Student: The target is the archaeal DNA sulfur modification protein DndE: MESFNRIRISSDSTIKLRTLKTRTGLTPNLLCRIGLCYSLNKGPTPKGITEIDEEGQEFNRYTLTGQFDIYIIALIKQRCLIDEINPKSSFIEQFKLHLNNGIQLMYGRVRSLMDINNLLDDTK

The starting minibinder is: MSIYQKLLRFLLRFFAVVAIYSEKLANSGVSKKAKKALKEKLEEWKEEYEAEIKALLKELLKEQEK

The two are predicted to dock like this:
């Protein structure tokens, strides 16, 4: 079992997540799950992002992931393996990077609830 | 397509579909007939989809143990 309980996103991600909630009507937890999956599907996090502030909204991990916690853990571990990153030492960092990246990507792609479907069209 | 990619696509689709249908059922001005049809379709879809993502997770975990 992965042993971290809290995650705090960046100030910028917090603002964007609030905007996404207004645009879609979806809860922050559901938006974060969608964003996390979307970021993981796009590939590794952008290489220029090494330090992200953690001054924004805080989440309890289990509330954030809900019943899909074991799925998200397995997916992040697999992303690490694909990217040749040691999951034992970098798991929590990768979780945070993908979460913040996912929010940024969604902010750019999602103007309304129905635009969530457009995220599916980026995969082959 | 890798097990990883399949599971991600299925989860993303699962979250997206559930989110959109739930908002339509809650906030839509659609008729009760249309809501019933939408609800029935959603539940049928969810049952089959959840079984698939559960199976994909088991395969991914086996792959990671090797």
């Amino acid at each position: 079992m992965e042993s971290f309980n809290r995650i705090r996103i960046s100030s910028d991600s917090t603002i964007k997540l609030r905007t996404l909630k207004t645009r879609t009507g979806l809860t922050p937890n559901l938006l974060c799950r969608i964003g996390l999956c979307y970021s993981l599907n796009k590939g590794p996090t952008p290489k220029g992002i090494t330090e992200i502030d953690e001054e924004g909204q805080e989440f309890n991990r289990y509330t954030l992931t809900g019943q899909f916690d074991i799925y998200i853990i397995a997916l992040i571990k697999q992303r690490c393996l694909i990217d040749e990153i040691n999951p034992k030492s970098s798991f929590i960092e990768q979780f945070k990077l993908h979460l913040n990246n996912g929010i940024q990507l969604m902010y750019g792609r999602v103007r309304s609830l129905m635009d969530i479907n457009n995220l599916l069209d980026d995969t082959k | 397509m890798s097990i990883y990619q399949k599971l991600l696509r299925f989860l993303l689709r699962f979250f997206a579909v559930v989110a959109i249908y739930s908002e339509k059922l809650a906030n839509s001005g659609v008729s009760k007939k249309a809501k019933k049809a939408l609800k029935e379709k959603l539940e049928e879809w969810k049952e089959e989809y959840e079984a698939e993502i559960k199976a994909l997770l088991k395969e991914l975990l086996k792959e990671q143990e090797k």

Tutor: Every structure and binding outcome here comes from computational prediction, not from an assay.

Student: The first round edits the binder with Y4->F, L12->V and I53->P. On the target, Y4 hydrogen-bonds to L40's backbone and touches L75, Q78, R79 and I82; L12 meets I34, C37, Y38 and L120; I53 meets Y71. Does the interaction weaken?

Tutor: Yes, sharply, in the prediction. F4 loses the hydrogen bond, V12 keeps only C37 and L120, and P53 hardly reaches Y71. Proline probably also disturbs the second helix. The starting design remains our template, the best so far.

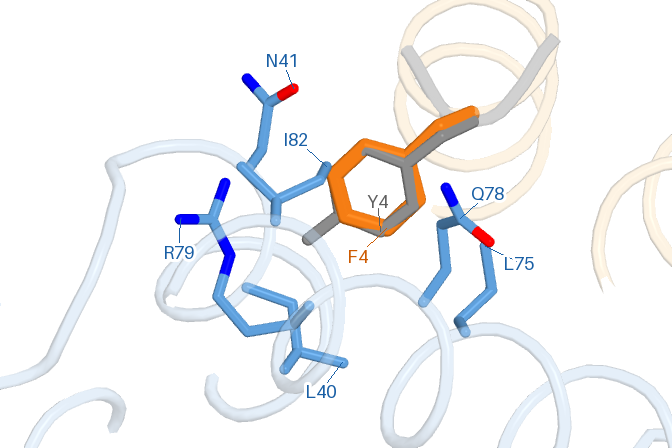
Y4->F near target L40, L75 and I82, with the old side chain gray, the new one orange and target residues blue. Dashes in these pictures mark polar contacts in a single prediction; the text follows the consensus of the predictions, so the two can differ.

Student: Characterise L11->A, A19->I and L60->G. L11 lies against the target's F68 and Y71, A19 against L26, and L60 against A74 and Q78.

Tutor: Very unfavourable: predicted binding suffers, and no reliable placement emerges. Removing two leucine side chains may strip away too much hydrophobic surface.

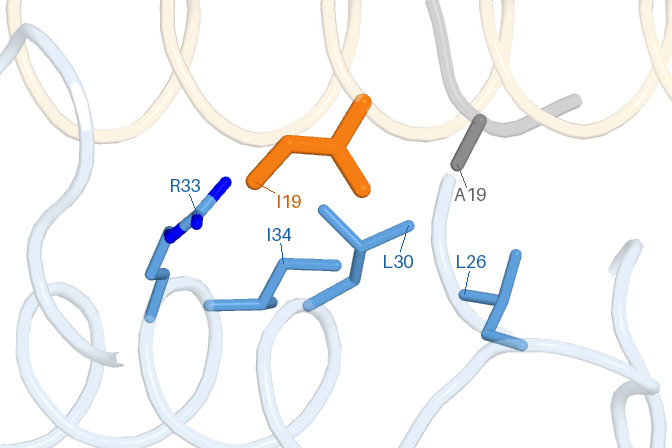
A19->I beside target L26, L30, R33 and I34.

Student: Consider R13->Q, F14->S and L60->Y, where the old residues touch target L120, F68 and the A74/Q78 pair, respectively. Do they raise, lower or preserve binding?

Tutor: They lower predicted binding greatly. The binder's position is uncertain, so contacts cannot tell us why.

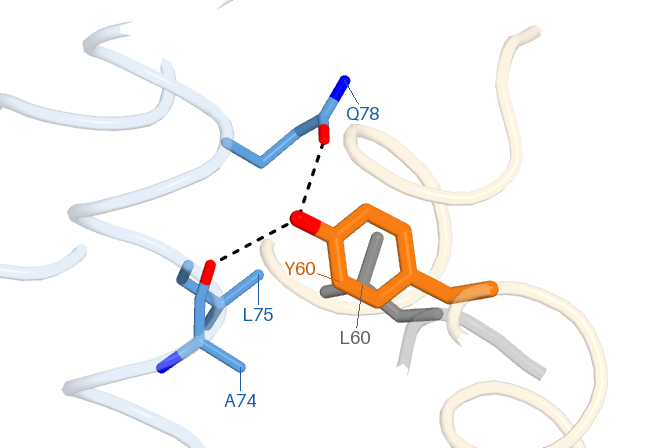
L60->Y beside target A74, L75 and Q78.

Student: F15 nestles among target L30, R33, I34, C37 and F68, while L61 only grazes A74, which L60 touches. Do F15->Y, L60->F and L61->T improve recognition?

Tutor: No, modelled recognition is far worse. Y15 loses F68, F60 loses A74, and T61 has no lasting contact. The added hydroxyl may suit that largely nonpolar pocket poorly.

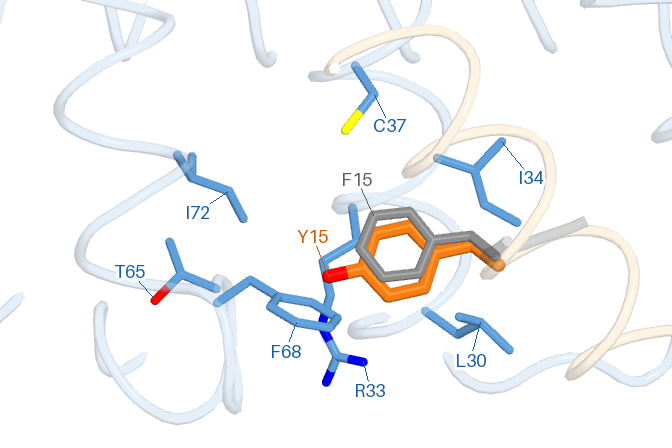
F15->Y among target L30, I34, C37 and F68.

Student: Do Y4->F, F14->L and K54->E weaken the interaction? Y4 bonds to target L40, F14 rests on F68, and K54 brushes Y71.

Tutor: No, the predicted interaction is essentially unaffected, and the template stays. L14 still meets F68, and F4 keeps its packing without the hydrogen bond. That suggests the first round's loss came from position 12 or 53.

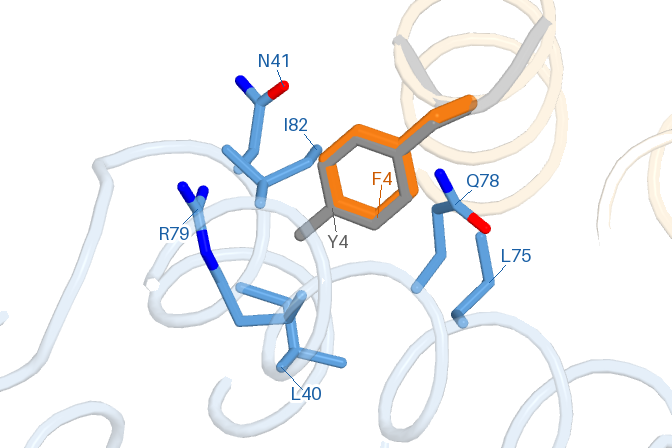
Y4->F beside target L40, Q78, R79 and I82.

Student: Characterise I53->M, K62->A and K66->Q. I53 touches target Y71; neither lysine has a steady partner.

Tutor: Favourable: predicted binding improves, and this becomes the template. M53 keeps Y71, which gains a hydrogen bond with the backbone of binder K54. A62 and Q66 stay clear of the target. Flexible methionine may seat the helix better, though no edit is tested alone.

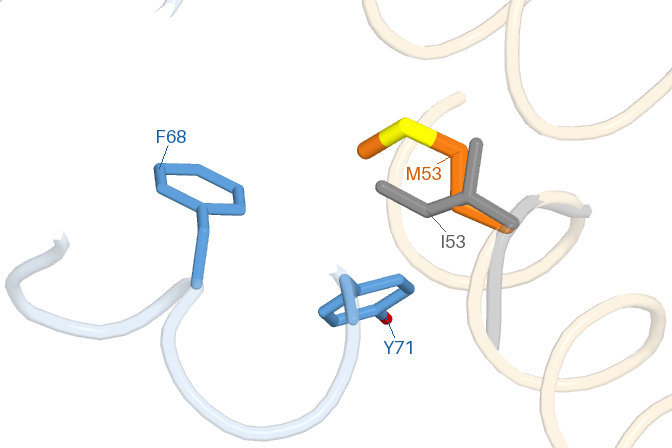
I53->M beside target F68 and Y71.

Student: Consider L8->A, M53->F and L57->P. L8 contacts target C37, L40, N41 and L75, M53 contacts Y71, and L57 contacts I70 and Y71. Which way does binding go?

Tutor: Far down, by prediction. A8 packs against L75 alone, despite a new backbone bond to N41. F53 keeps Y71, but P57 loses both partners. Lost packing and a proline within a helix are plausible causes.

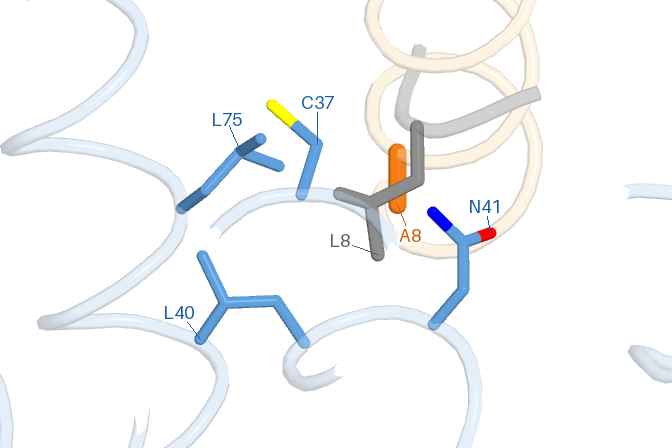
L8->A beside target C37, L40, N41 and L75.

Student: Do L12->F, F14->Y and E23->R improve recognition? L12 sits by target I34, C37, Y38 and L120, F14 by F68, and E23 by L113.

Tutor: Yes, predicted recognition improves, and all three enter the template. F12 trades I34 for L119, Y14 keeps F68, and R23 adds G25 and L26. Binder A16, A19 and M53 also pick up L120, L30 and F68, respectively. The ring and the long arginine probably cover more surface, but the credit cannot be divided.

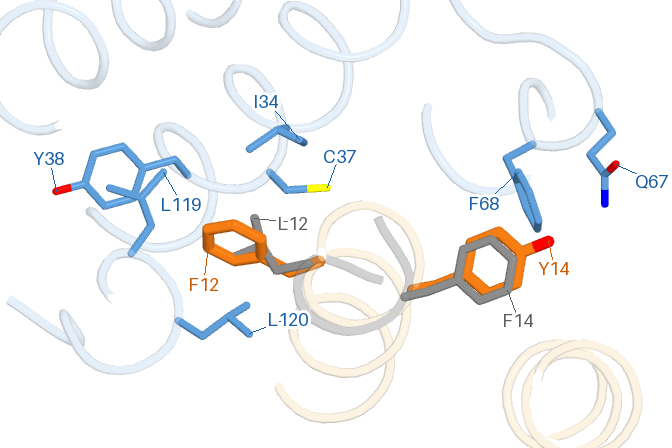
L12->F and F14->Y near target C37, Y38, F68, L119 and L120.

Student: Do F15->I, A16->S and Y49->D weaken the interaction? F15 occupies the target's pocket around I34, A16 touches L120, and Y49 has no regular partner.

Tutor: Yes, the modelled interaction weakens. S16 keeps L120 and D49 stays away, but I15 loses L30 and C37. Isoleucine seems too short to span the pocket.

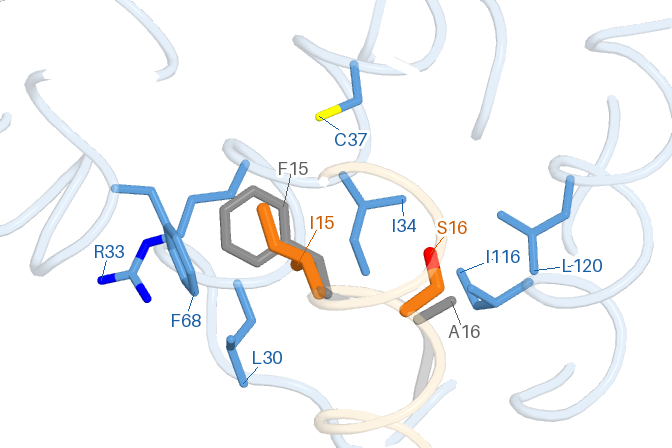
F15->I and A16->S near target L30, I34, C37 and L120.

Student: Characterise F12->W, R13->S and Q64->N. F12 meets target C37, Y38, L119 and L120, and R13 meets L120. Q64 touches K77 and hydrogen-bonds to Q78 and A74's backbone.

Tutor: Unfavourable: predicted binding suffers. W12 adds N41, but S13 nearly leaves L120 and N64 retains only the Q78 bond. The shorter side chains may cost more than tryptophan offers.

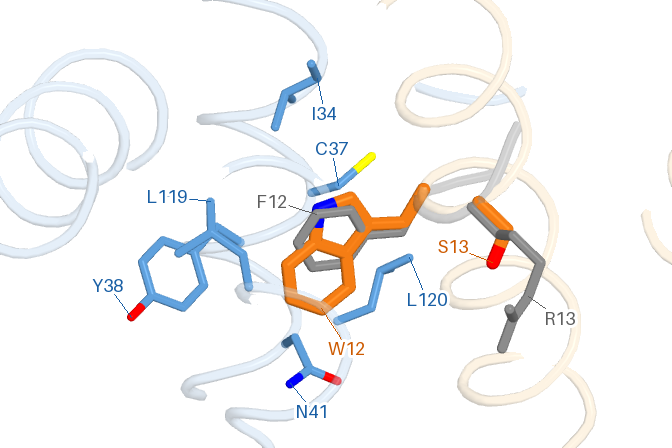
F12->W and R13->S near target Y38, N41, L119 and L120.

Student: Consider R9->K, A19->N and L60->E. R9 skims target L120 and T123, A19 touches L26 and L30, and L60 touches A74 and Q78. Is binding raised, lowered or preserved?

Tutor: Lowered greatly in the prediction, with no dependable bound arrangement. Polar groups at 19 and 60 may be costly to bury.

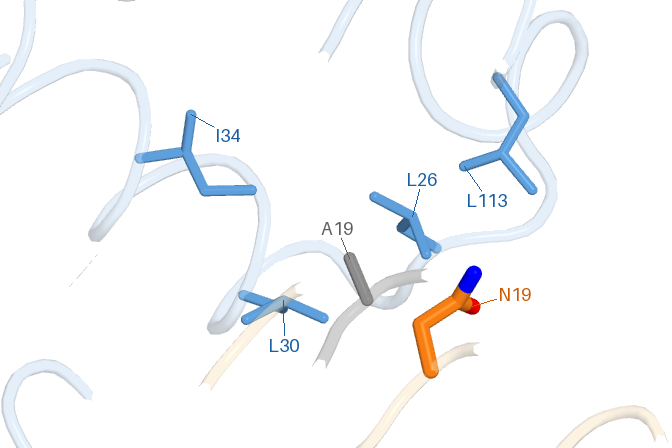
A19->N beside target L26, L30, I34 and L113.

Student: Do R23->S, L57->K and L60->Q improve recognition? R23 reaches target G25, L26 and L113, while the leucines cover I70, Y71, A74 and Q78.

Tutor: No, predicted recognition worsens severely. S23 keeps only L113, and K57 and Q60 scarcely meet the target. The second helix appears to need its nonpolar face.

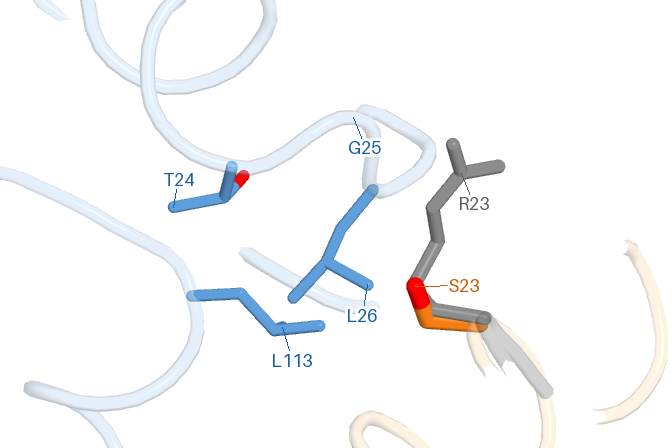
R23->S beside target G25, L26 and L113.

Student: Do L11->F, R23->V and E63->P weaken the interaction? L11 now touches target C37 and F68, R23 spans G25 to L113, and E63 grazes Q78.

Tutor: Yes, heavily, in the model. F11 adds I72 and L75, but V23 keeps only L113 and P63 has no stable contact. Binder L60 and Q64 both lose A74, perhaps because proline distorts the helix end.

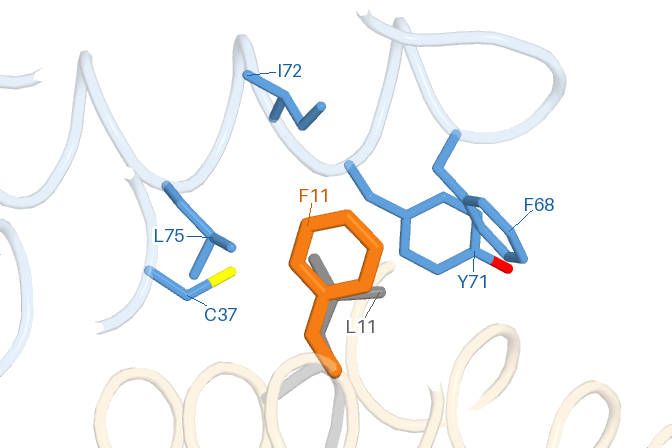
L11->F among target C37, F68, I72 and L75.

Student: Characterise L7->M, F12->S and M53->E. L7 lies on target Y71 and L75, F12 in the patch around Y38, and M53 on F68 and Y71.

Tutor: Strongly unfavourable for predicted binding. M7 and E53 keep their partners, while S12 barely reaches C37 and L120. Emptying that hydrophobic patch probably hurts, as may a charge against aromatic rings.

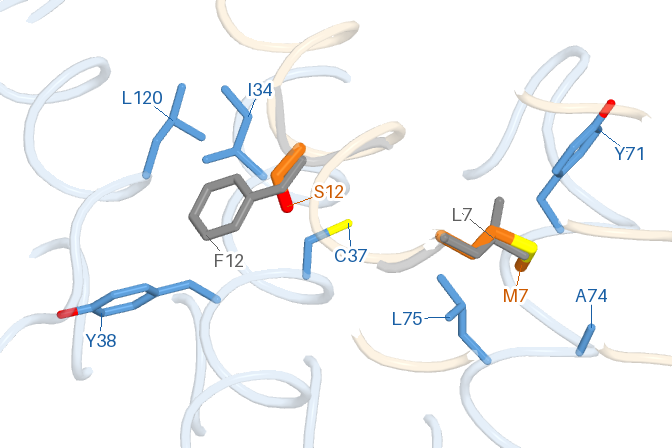
F12->S and L7->M near target C37, Y38, Y71, L75 and L120.

Student: Consider L11->G, R23->F and L61->I. L11 meets target C37 and F68, R23 meets G25, L26 and L113, and L61 brushes A74. What happens to binding?

Tutor: It is predicted to fall steeply. I61 settles against A74, but G11 loses both partners and F23 keeps only L113. Glycine likely leaves a gap and loosens the helix.

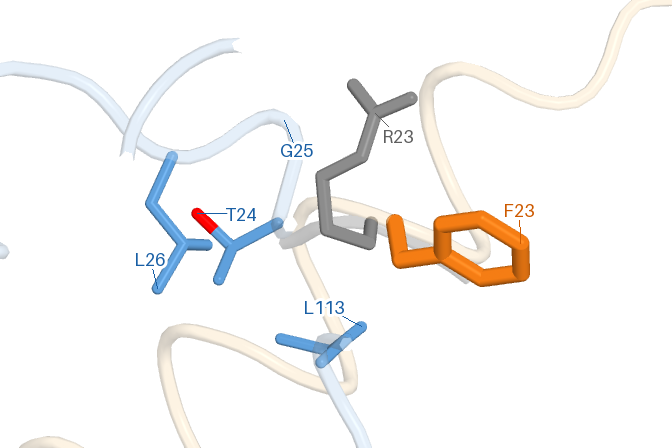
R23->F beside target G25, L26 and L113.

Student: Do S22->G, E59->Q and Q64->L improve recognition? S22 skims target L26, E59 has no steady partner, and Q64 bonds to A74 and Q78.

Tutor: No, predicted recognition is about the same, so the template stands. G22 and Q59 make no lasting contact. L64 lies against A74, K77 and Q78, suggesting that packing can replace the hydrogen bonds.

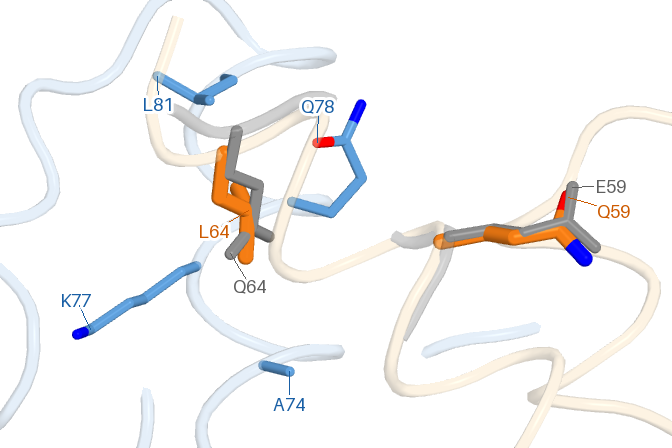
Q64->L and E59->Q, with target A74, K77, Q78 and L81.

Student: Do L7->V, Y14->I and A16->H weaken the interaction? L7 touches target Y71 and L75, Y14 touches F68, and A16 touches L120.

Tutor: Yes, the prediction is weaker. V7 loses Y71, I14 keeps F68, and H16 exchanges L120 for a hydrogen bond to N117. That bond apparently fails to repay the lost packing.

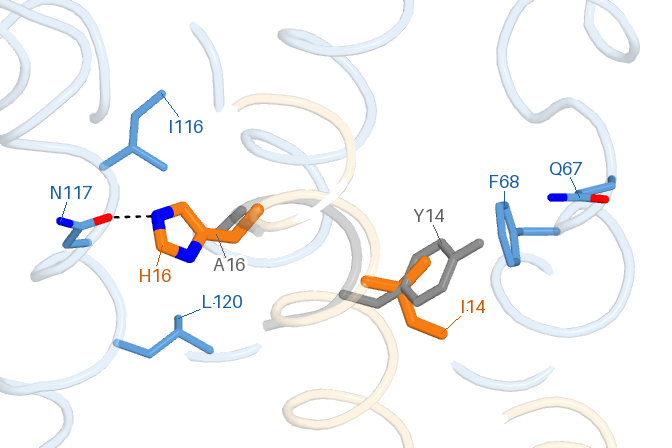
A16->H and Y14->I near target F68, N117 and L120.

Student: Characterise L8->F, Y14->L and A16->K. L8 sits among target C37, L40, N41 and L75, Y14 on F68, and A16 on L120.

Tutor: Very unfavourable: predicted binding suffers badly. F8 and L14 keep their partners, and K16 even forms a salt bridge with D121. However, binder L11, F12 and F15 lose C37, L119 and L30, respectively, so the added bulk may shift the first helix.

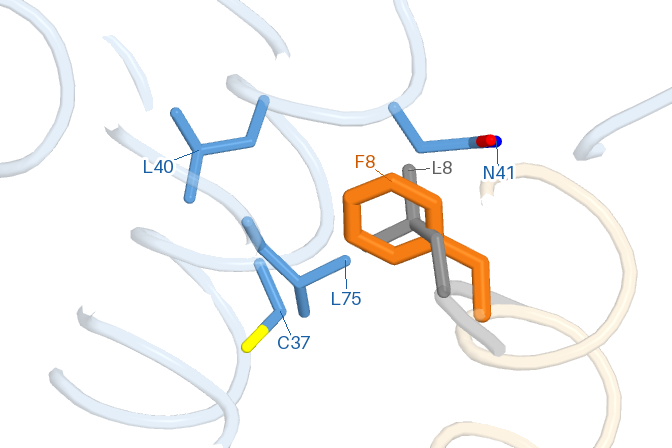
L8->F among target C37, L40, N41 and L75.

Student: Which design is best overall?

Tutor: The template carrying L12->F, F14->Y, E23->R, I53->M, K62->A and K66->Q. Its predicted binding is far better than the start's, with a confidently modelled interface.

Its sequence is: MSIYQKLLRFLFRYFAVVAIYSRKLANSGVSKKAKKALKEKLEEWKEEYEAEMKALLKELLAEQEQ

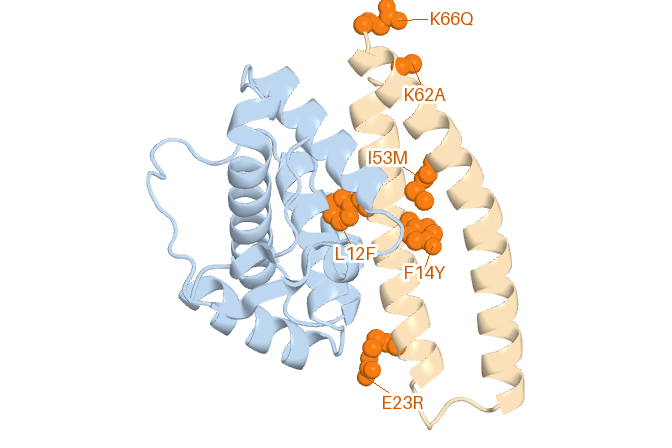
The final complex, with the target pale blue, the binder pale orange and side chains changed from the start as orange spheres.

Student: What does this target want from a binder?

Tutor: Since the edits come in groups, each preference is an inference, but the predictions favour two helices with closely fitting hydrophobic faces. On the binder's first helix, that means leucines at 7, 8 and 11 against target Y71, L75, C37 and F68, with phenylalanine at 12 by Y38 and L119 and at 15 by L30 and I34. Small alanines suit 16 and 19, and a long arginine at 23 reaches G25 and L26. On the second helix, M53, L57 and L60 cover the target from F68 to Q78.

Position 4 appears to accept tyrosine or phenylalanine, 14 an aromatic or leucine, and 64 glutamine or leucine. The predictions disfavour helical prolines, shrunken or polar replacements for the central hydrophobic residues, and extra bulk at 16, even when it adds a hydrogen bond or salt bridge.